# Designing a minibinder for a Bacteroidales 3'-5' exonuclease

The surface that the binder covers on this Bacteroidales 3'-5' exonuclease is made mostly of loops, mixing hydrophobic side chains with polar and charged ones. The binder has 64 residues in two helices joined by a loop. All structures and binding outcomes here are computed, not measured.

Target sequence: MTFKAKIEASEIERLSVAEFGGEICVIDHISEEYFKAVEYLKKQKILGFDTETKPTFTANERRNRVALLQLSGDDKAFIFRLIKLGIPDDLAKILSNARIKKVGAAVHDDIRGLQHYKQFVAKGFVDLQKIGKDYGIEEKSVRKMAGIILNLRVSKSQQLSNWESNELSHGQIQYAAIDAWACREMYVKLIAEKAKVEENPKAKVEEKPNTKAKAKQKETICQ

Starting binder: NFRKLLKEFLQEFKDMVQSLQEELDDRKKSGDDDEEDRAELIALFLKAMVKHLVKFLKKVEKEQ

The predicted pose of the binder on its target:
């Protein structure tokens, strides 16, 4: 298990672009799609987790509300538009379920932002910035960690976009889903590498970084 | 009342600078704080400032 400690921006630019080939659903109200999303998410053991907040420089006492909550399995990602949806009880139960890991980067402030919508006890959250140190990784951002762990380039082109816009663009939807999915994939790769070392100590020195099989791109957006 | 409008503008400007500081702090936490990341954020802030200044000037024109 040999991950780089750091990675340069020029190295990242040469990597294959991360693509999510799974189904992406944008959900902004209680609906059949919402209930299907909750049923899928409840069955997962590991979810990728991220949030998006509109950057703004207005004279407002409060920081902008968290606009999006993203939860991703391996083949479906859900973007919950919280300003319209809030956080209903059964979604909050997923965030409080210790048996479902929610994997993200710098998750403490994300959790605090979600709790402004509904008080819940956060359980099962995993912070890649913390775990990555155990593997010698010094980079903190999703983009740099994805370059090191997954050998993929995760775009930051939508990072400062308007996440509160009436309709999210295709690029915003792809960006938001990929950030959450990449966090899941990084965790899965790290625990798989740890399991290999513990099962066969001889292999740990000679294991090459896996070339990630390309996910088939499936640009389905459900309403 | 120009003095009142100016005081409101200055307070809003201070609030906008505070928001920029908070965004910069968030980027340090996430690790997205290299030179290019900061330049992007500052450019966005400057665009917001120009819009805010234009709004202020329009308010001043209406009072005259």
């Amino acid at each position: 298990m040999t991950f780089k400690a750091k990675i340069e921006a020029s190295e990242i630019e040469r990597l294959s672009v991360a693509e999510f080939g799974g189904e992406i659903c944008v959900i902004d109200h209680i609906s059949e799609e919402y209930f299907k999303a909750v049923e899928y998410l409840k069955k997962q053991k590991i979810l990728g987790f991220d949030t998006e907040t509109k950057p703004t420089f207005t004279a407002n006492e409060r920081r902008n509300r968290v606009a999006l909550l993203q939860l991703s399995g391996d083949d479906k990602a859900f973007i919950f538009r919280l300003i319209k949806l809030g956080i209903p009880d059964d979604l909050a139960k997923i965030l409080s379920n210790a048996r479902i890991k929610k994997v993200g980067a710098a998750v403490h402030d994300d959790i605090r932002g979600l709790q402004h919508y509904k008080q819940f006890v956060a359980k099962g959250f995993v912070d890649l910035q913390k775990i990555g140190k155990d593997y010698g990784i010094e980079e903190k951002s999703v983009r740099k960690m994805a370059g090191i762990i997954l050998n993929l380039r995760v775009s930051k082109s939508q990072q400062l976009s308007n996440w509160e816009s009436n309709e999210l663009s295709h690029g915003q939807i792809q960006y938001a889903a990929i950030d959450a999915w990449a966090c899941r994939e990084m965790y899965v790769k790290l625990i798989a590498e740890k399991a290999k070392v513990e099962e066969n100590p001889k292999a740990k020195v000679e294991e090459k970084p896996n070339t990630k099989a390309k996910a088939k791109q499936k640009e389905t957006i459900c309403q | 009342n120009f003095r009142k409008l100016l005081k409101e503008f200055l307070q809003e400007f201070k609030d906008m600078v505070q928001s920029l500081q908070e965004e910069l702090d968030d980027r340090k936490k996430s690790g997205d704080d290299d030179e290019e990341d900061r330049a992007e954020l500052i450019a966005l802030f400057l665009k917001a400032m120009v819009k805010h200044l234009v709004k202020f000037l329009k308010k001043v024109e209406k009072e005259q």

Each round mutates the parent, meaning the best binder so far. Mutations carry forward only where a new parent is declared.

## 1. Asp37→Thr

Asp37, in the binder's second helix, forms a salt bridge with target Lys156. Asp37→Thr is predicted to make a tighter binder, which becomes the parent. Thr37 hydrogen-bonds to target Gln159, replacing binder Arg27 as its partner, while binder Glu22 and Glu23 gain contacts. The benefit may come from this wider adjustment as well as the small hydroxyl group.

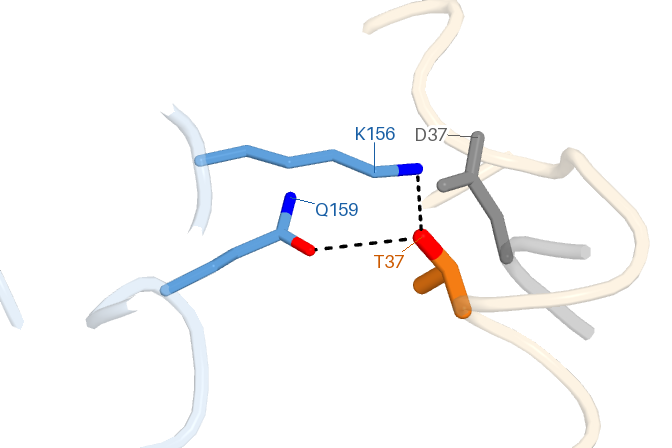
Asp37→Thr near target Lys156 and Gln159, with the old side chain gray, the new one orange and target residues blue. Only one of the repeated predictions is pictured each time, with dashes for its possible hydrogen bonds; a bond that most other predictions lack is treated as absent in the text.

## 2. Leu20→Met and Leu44→Phe

Both leucines rest against target Phe57, and Leu44 also meets target Leu160. The computed effect on binding is strongly unfavorable. No reliable bound arrangement emerges, so contacts cannot explain the loss.

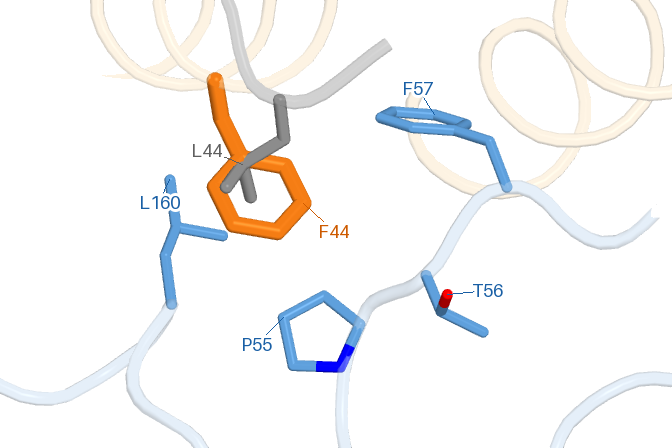
Leu44→Phe with target Pro55, Phe57 and Leu160.

## 3. Glu23→Met and Leu41→Ala

Glu23 lies against target Pro55 and Phe57, and Leu41 against target Leu160. Predicted binding suffers. Met23 adds target Leu160 to its contacts, but Ala41 only grazes the surface, and binder Lys28 loses a backbone hydrogen bond. Shortening the leucine may leave a hydrophobic gap.

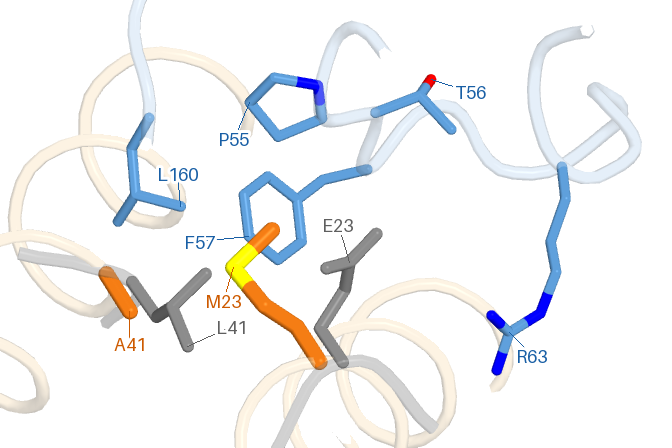
Glu23→Met and Leu41→Ala beside target Pro55, Phe57 and Leu160.

## 4. Glu12→Met and Phe45→Val

Glu12 touches target Ala59, and Phe45 touches target Phe57. With both mutations in place, the modelled binder falls far short of the parent. Both contacts persist, but binder Lys29 and Ser30 lose backbone hydrogen bonds to the target. Valine may be too small to replace the ring, though its effect is not isolated.

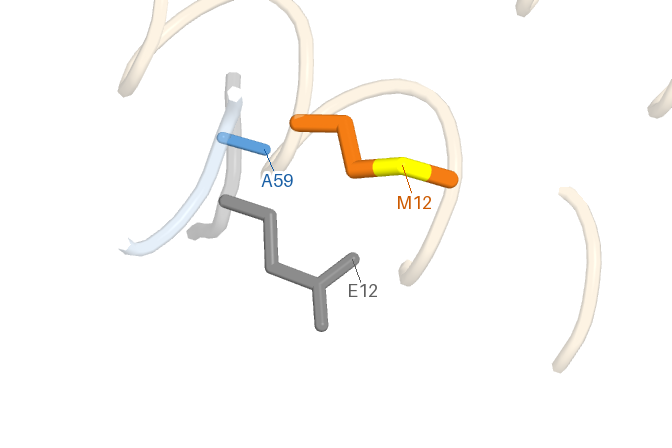
Glu12→Met beside target Ala59.

## 5. Asp26→Lys and Ser30→Lys

Asp26 pairs with target Arg63 but sits near the like-charged target Asp109. Ser30, ending the first helix, shares a backbone hydrogen bond with target Ser141. The lysines are expected to tighten binding, and this design becomes the parent.

Lys30 forms salt bridges with target Asp50 and Asp110, hydrogen-bonds to the target's Ala105 backbone and rests on its Ala106. Lys26 makes little contact, and the bridges to target Arg63 disappear. Placing a positive charge in this acidic pocket, while removing a negative one nearby, probably outweighs that loss.

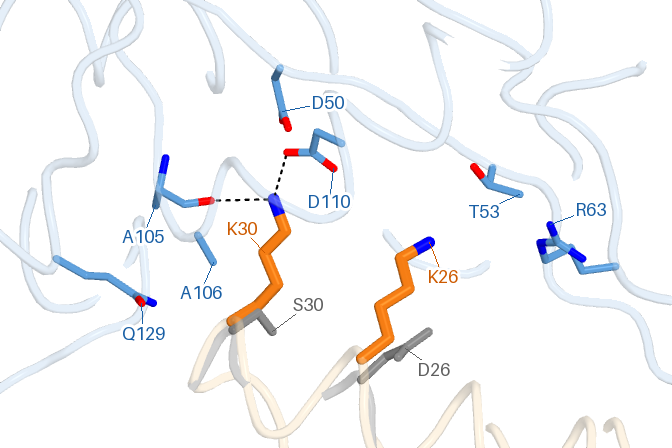
Ser30→Lys and Asp26→Lys with target Asp50, Arg63 and Asp110.

## 6. Leu20→Arg and Lys30→Phe

Leu20 contacts target Phe57, while Lys30 occupies the acidic pocket. The predicted effect is heavily unfavorable. Arg20 still reaches target Phe57 and Phe30 target Ala106, but the pocket's salt bridges are gone. Removing charge from an acidic site and adding it to a hydrophobic one could both be costly.

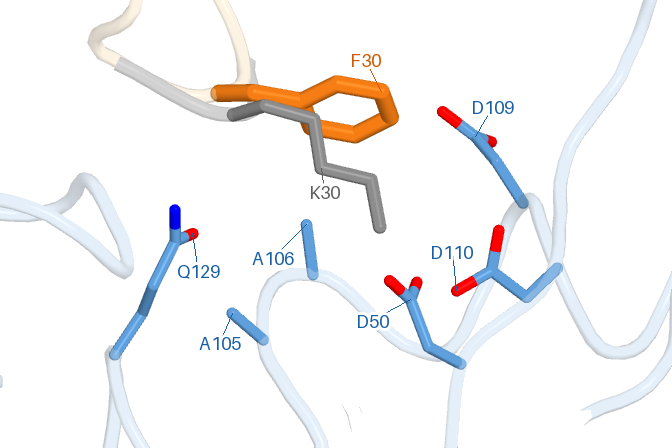
Lys30→Phe among target Asp50, Ala106 and Asp110.

## 7. Met16→Leu and Lys30→Arg

Met16 covers target Phe57 and Ala59, and Lys30 bridges target Asp50 and Asp110. Computed binding weakens. Leu16 trades target Ala59 for Thr58, while Arg30 keeps the salt bridges but no longer packs against target Ala106. Shape may therefore matter alongside charge, though either mutation could be responsible.

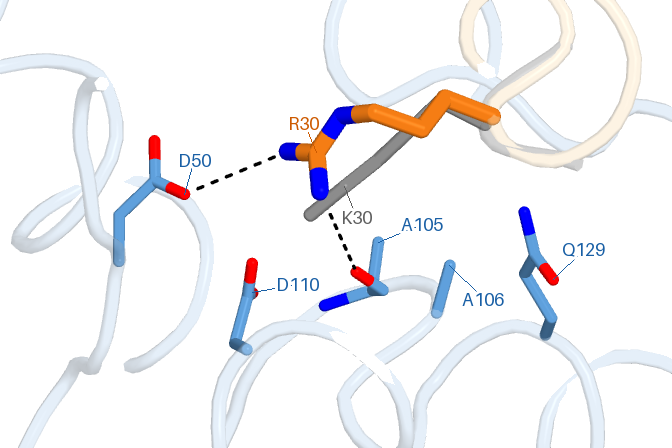
Lys30→Arg among target Asp50, Ala106 and Asp110.

## 8. Gly31→Asn and Asp32→Ser

These loop residues only brush the target, around its Ser141. With both replaced, the binder is predicted to underperform the parent. Asn31 settles against target Lys140 and Ser141, while Ser32 has no lasting contact. The contacts give no clear reason, but the turn may need glycine's flexibility.

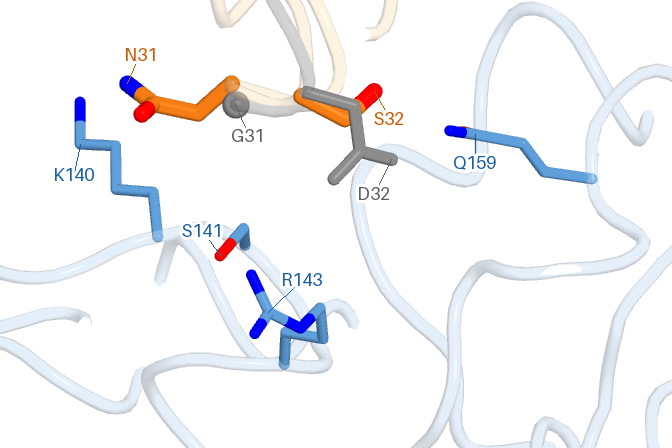
Gly31→Asn and Asp32→Ser near target Lys140 and Ser141.

## 9. Glu23→Tyr and Ala48→Gln

Both original residues lean on target Phe57. The mutations leave modelled binding about as tight as the parent's. Tyr23 contacts target Thr53, Pro55 and Leu160, and both new residues hydrogen-bond to the target backbone. Losses may offset these gains, since binder Thr37 releases target Gln159 and binder Leu44 leaves target Phe57.

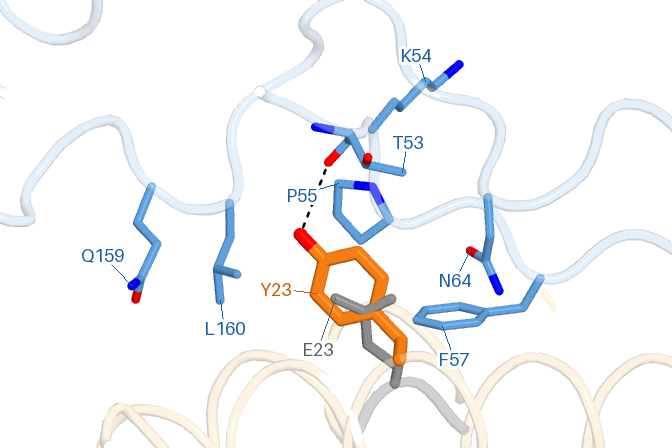
Glu23→Tyr with target Thr53, Pro55 and Leu160.

## 10. Asp15→His and Ala48→His

Asp15 skims target Asn60, and Ala48 meets target Phe57. The computed effect is essentially neutral. His15 lies against target Ala59 and Asn60, bonding to the former's backbone, and His48 keeps alanine's contact. Binder Glu40 loses target Leu160, so the changes may simply balance.

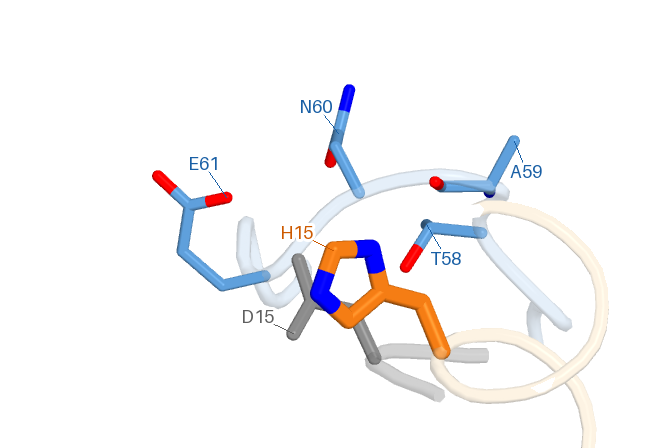
Asp15→His beside target Ala59 and Asn60.

## 11. Gly31→Ile and Leu44→Arg

Gly31 makes only glancing contact, whereas Leu44 nestles among target Pro55, Phe57 and Leu160. Predicted binding suffers badly. Ile31 adds little, and Arg44 bonds to the backbone of target Leu160 but loses target Pro55. A charge in this hydrophobic patch, a strained turn, or both may explain the drop.

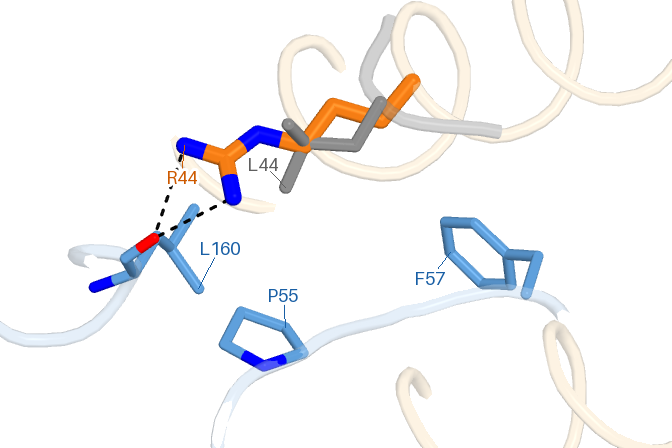
Leu44→Arg with target Pro55, Phe57 and Leu160.

## 12. Glu23→Trp and Lys29→Arg

Glu23 touches target Phe57. Lys29 pairs with target Asp109 and hydrogen-bonds through its backbone to target Gln129. With these mutations, the design is predicted to outbind the parent and replaces it. Trp23 spreads across target Thr53, Lys54, Pro55 and Phe57, while Arg29 repeats lysine's contacts. The broad ring is a plausible contributor, although the two mutations are not separated.

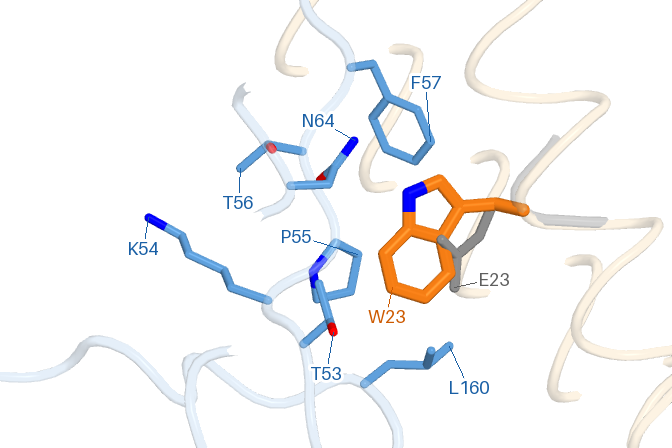
Glu23→Trp with target Thr53, Lys54, Pro55 and Phe57.

## 13. Glu40→Tyr and Leu41→Ala

Glu40 and Leu41 both contact target Leu160. The mutations are expected to make a looser binder. Tyr40 adds a hydrogen bond to that residue's backbone, and Ala41 shifts to target Phe57, but binder Trp23 loses target Thr53 and Lys54. As in round 3, the interface may miss leucine's bulk.

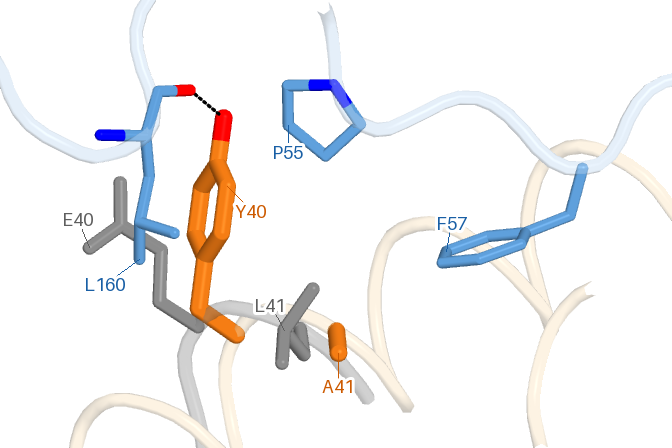
Glu40→Tyr and Leu41→Ala near target Phe57 and Leu160.

## 14. Leu41→Met and Phe45→Asn

Leu41 sits on target Leu160, and Phe45 on target Phe57. The modelled effect is unfavorable. Met41 moves to target Pro55, whose backbone also bonds with Asn45, and binder Trp23 again slips off target Thr53 and Lys54. The original hydrophobic pair may help position the tryptophan.

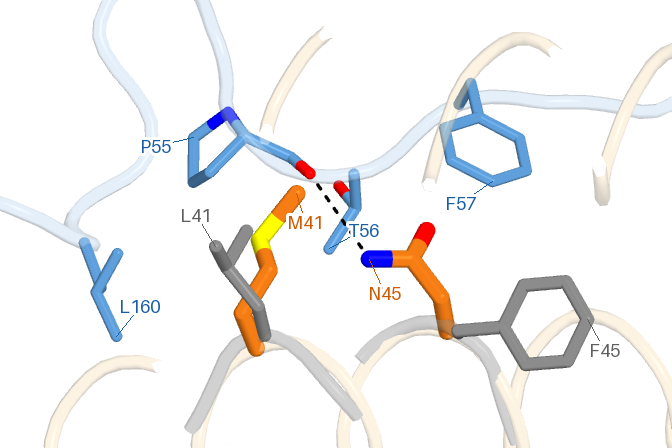
Leu41→Met and Phe45→Asn near target Pro55, Phe57 and Leu160.

## 15. Lys26→Phe and Asp32→Met

Lys26 scarcely reaches target Asp109, and Asp32 grazes target Ser141 and Gln159. Predicted binding improves, giving a new parent. Phe26 rests against target Asp109, Met32 lies along target Ser141 and Lys156, and binder Trp23 gains a hydrogen bond to target Asn64. Fuller packing at two marginal positions probably helps.

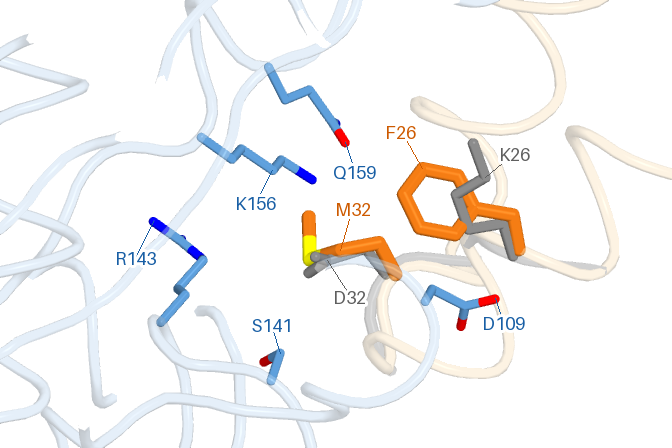
Asp32→Met and Lys26→Phe with target Asp109, Ser141 and Lys156.

## 16. Asp15→Met and Trp23→Tyr

Asp15 touches target Ala59, while Trp23 spans target Thr53, Lys54, Pro55, Phe57 and Asn64. With both changed, the modelled binder trails the parent. Met15 extends to target Asn60 and Glu61, but Tyr23 retains only target Pro55 and Phe57. Binder Leu44 and Ala48 also leave target Phe57, suggesting that the smaller ring supports this patch less well.

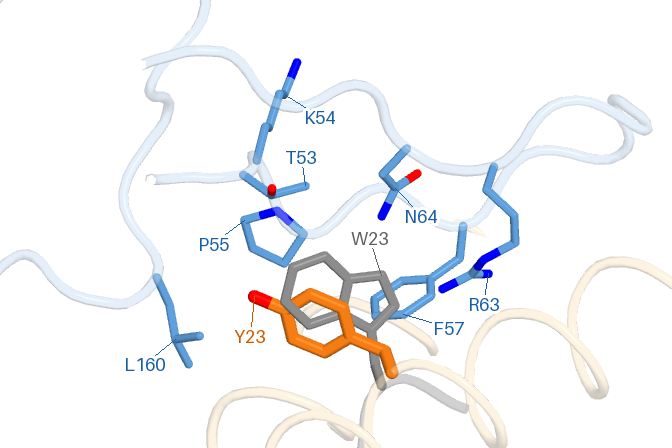
Trp23→Tyr with target Pro55, Phe57 and Asn64.

## 17. Met16→Asp and Leu20→Arg

Met16 lies along target Phe57, Thr58 and Ala59, and Leu20 also meets target Phe57. The mutations are predicted to loosen binding greatly. Asp16 bonds to the backbone of target Ala59, but Arg20 finds no stable partner, and binder Trp23 loses target Asn64. Charged side chains probably make poor cover for the target's aromatic ring.

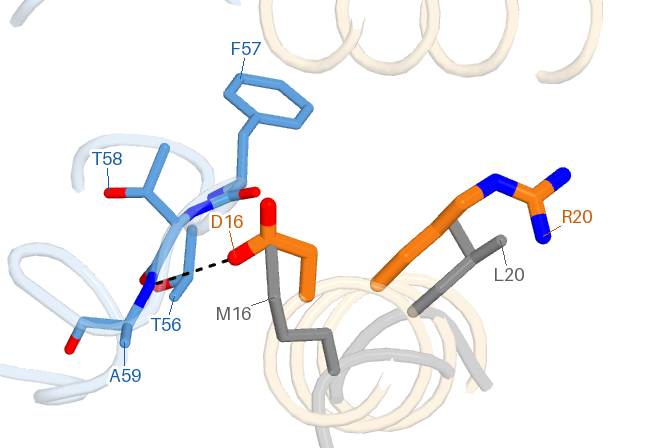
Met16→Asp and Leu20→Arg near target Phe57, Thr58 and Ala59.

## 18. Arg29→Lys and Lys30→Leu

Arg29 pairs with target Asp109, and Lys30 with target Asp50 and Asp110. The computed effect is unfavorable. Lys29 preserves arginine's contacts, whereas Leu30 makes only a backbone hydrogen bond with target Ser141. Losing the pocket's salt bridges is the likeliest cause.

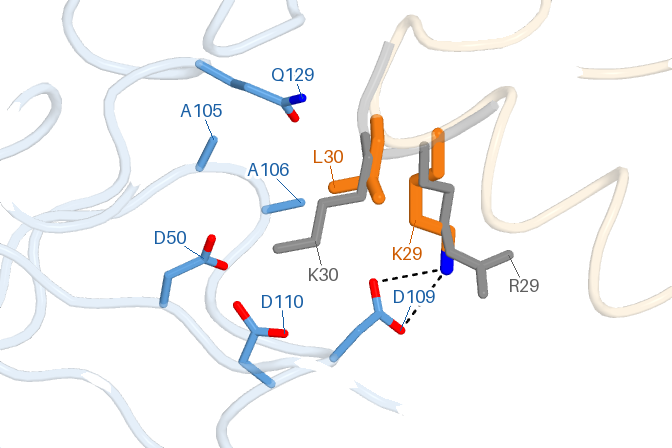
Lys30→Leu and Arg29→Lys with target Asp50, Asp109 and Asp110.

## What the target wants

The best design comes from round 15. It has a confidently modelled interface and is predicted to bind far better than the start. Its net mutations are Glu23→Trp, Asp26→Phe, Lys29→Arg, Ser30→Lys, Asp32→Met and Asp37→Thr.

Final binder: NFRKLLKEFLQEFKDMVQSLQEWLDFRKRKGMDDEETRAELIALFLKAMVKHLVKFLKKVEKEQ

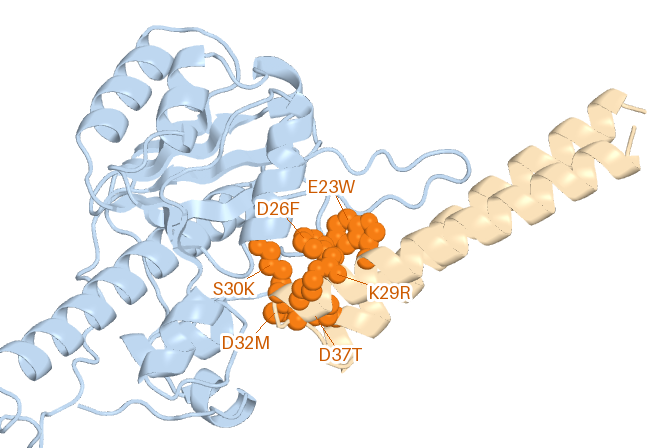
The final complex, with the target pale blue, the binder pale orange and side chains that differ from the start as orange spheres.

The predictions favor hydrophobic cover for target Pro55, Phe57 and Leu160, supplied by binder Met16, Leu20, Leu41, Leu44 and Phe45, with a broad tryptophan ring at position 23. They also favor positive charge at the end of the first helix, with Lys30 between target Asp50 and Asp110 and a basic residue at 29 facing target Asp109. Binder Phe26 and Met32 add packing, and Thr37 offers a small polar partner to target Gln159.

The predictions argue against arginine at binder positions 20 or 44, smaller residues at 41 or 45, and replacing Lys30 or Gly31. Extra hydrogen bonds to the target backbone do not reliably help. Only Asp37→Thr is tested alone, so the other preferences are inferred from paired mutations.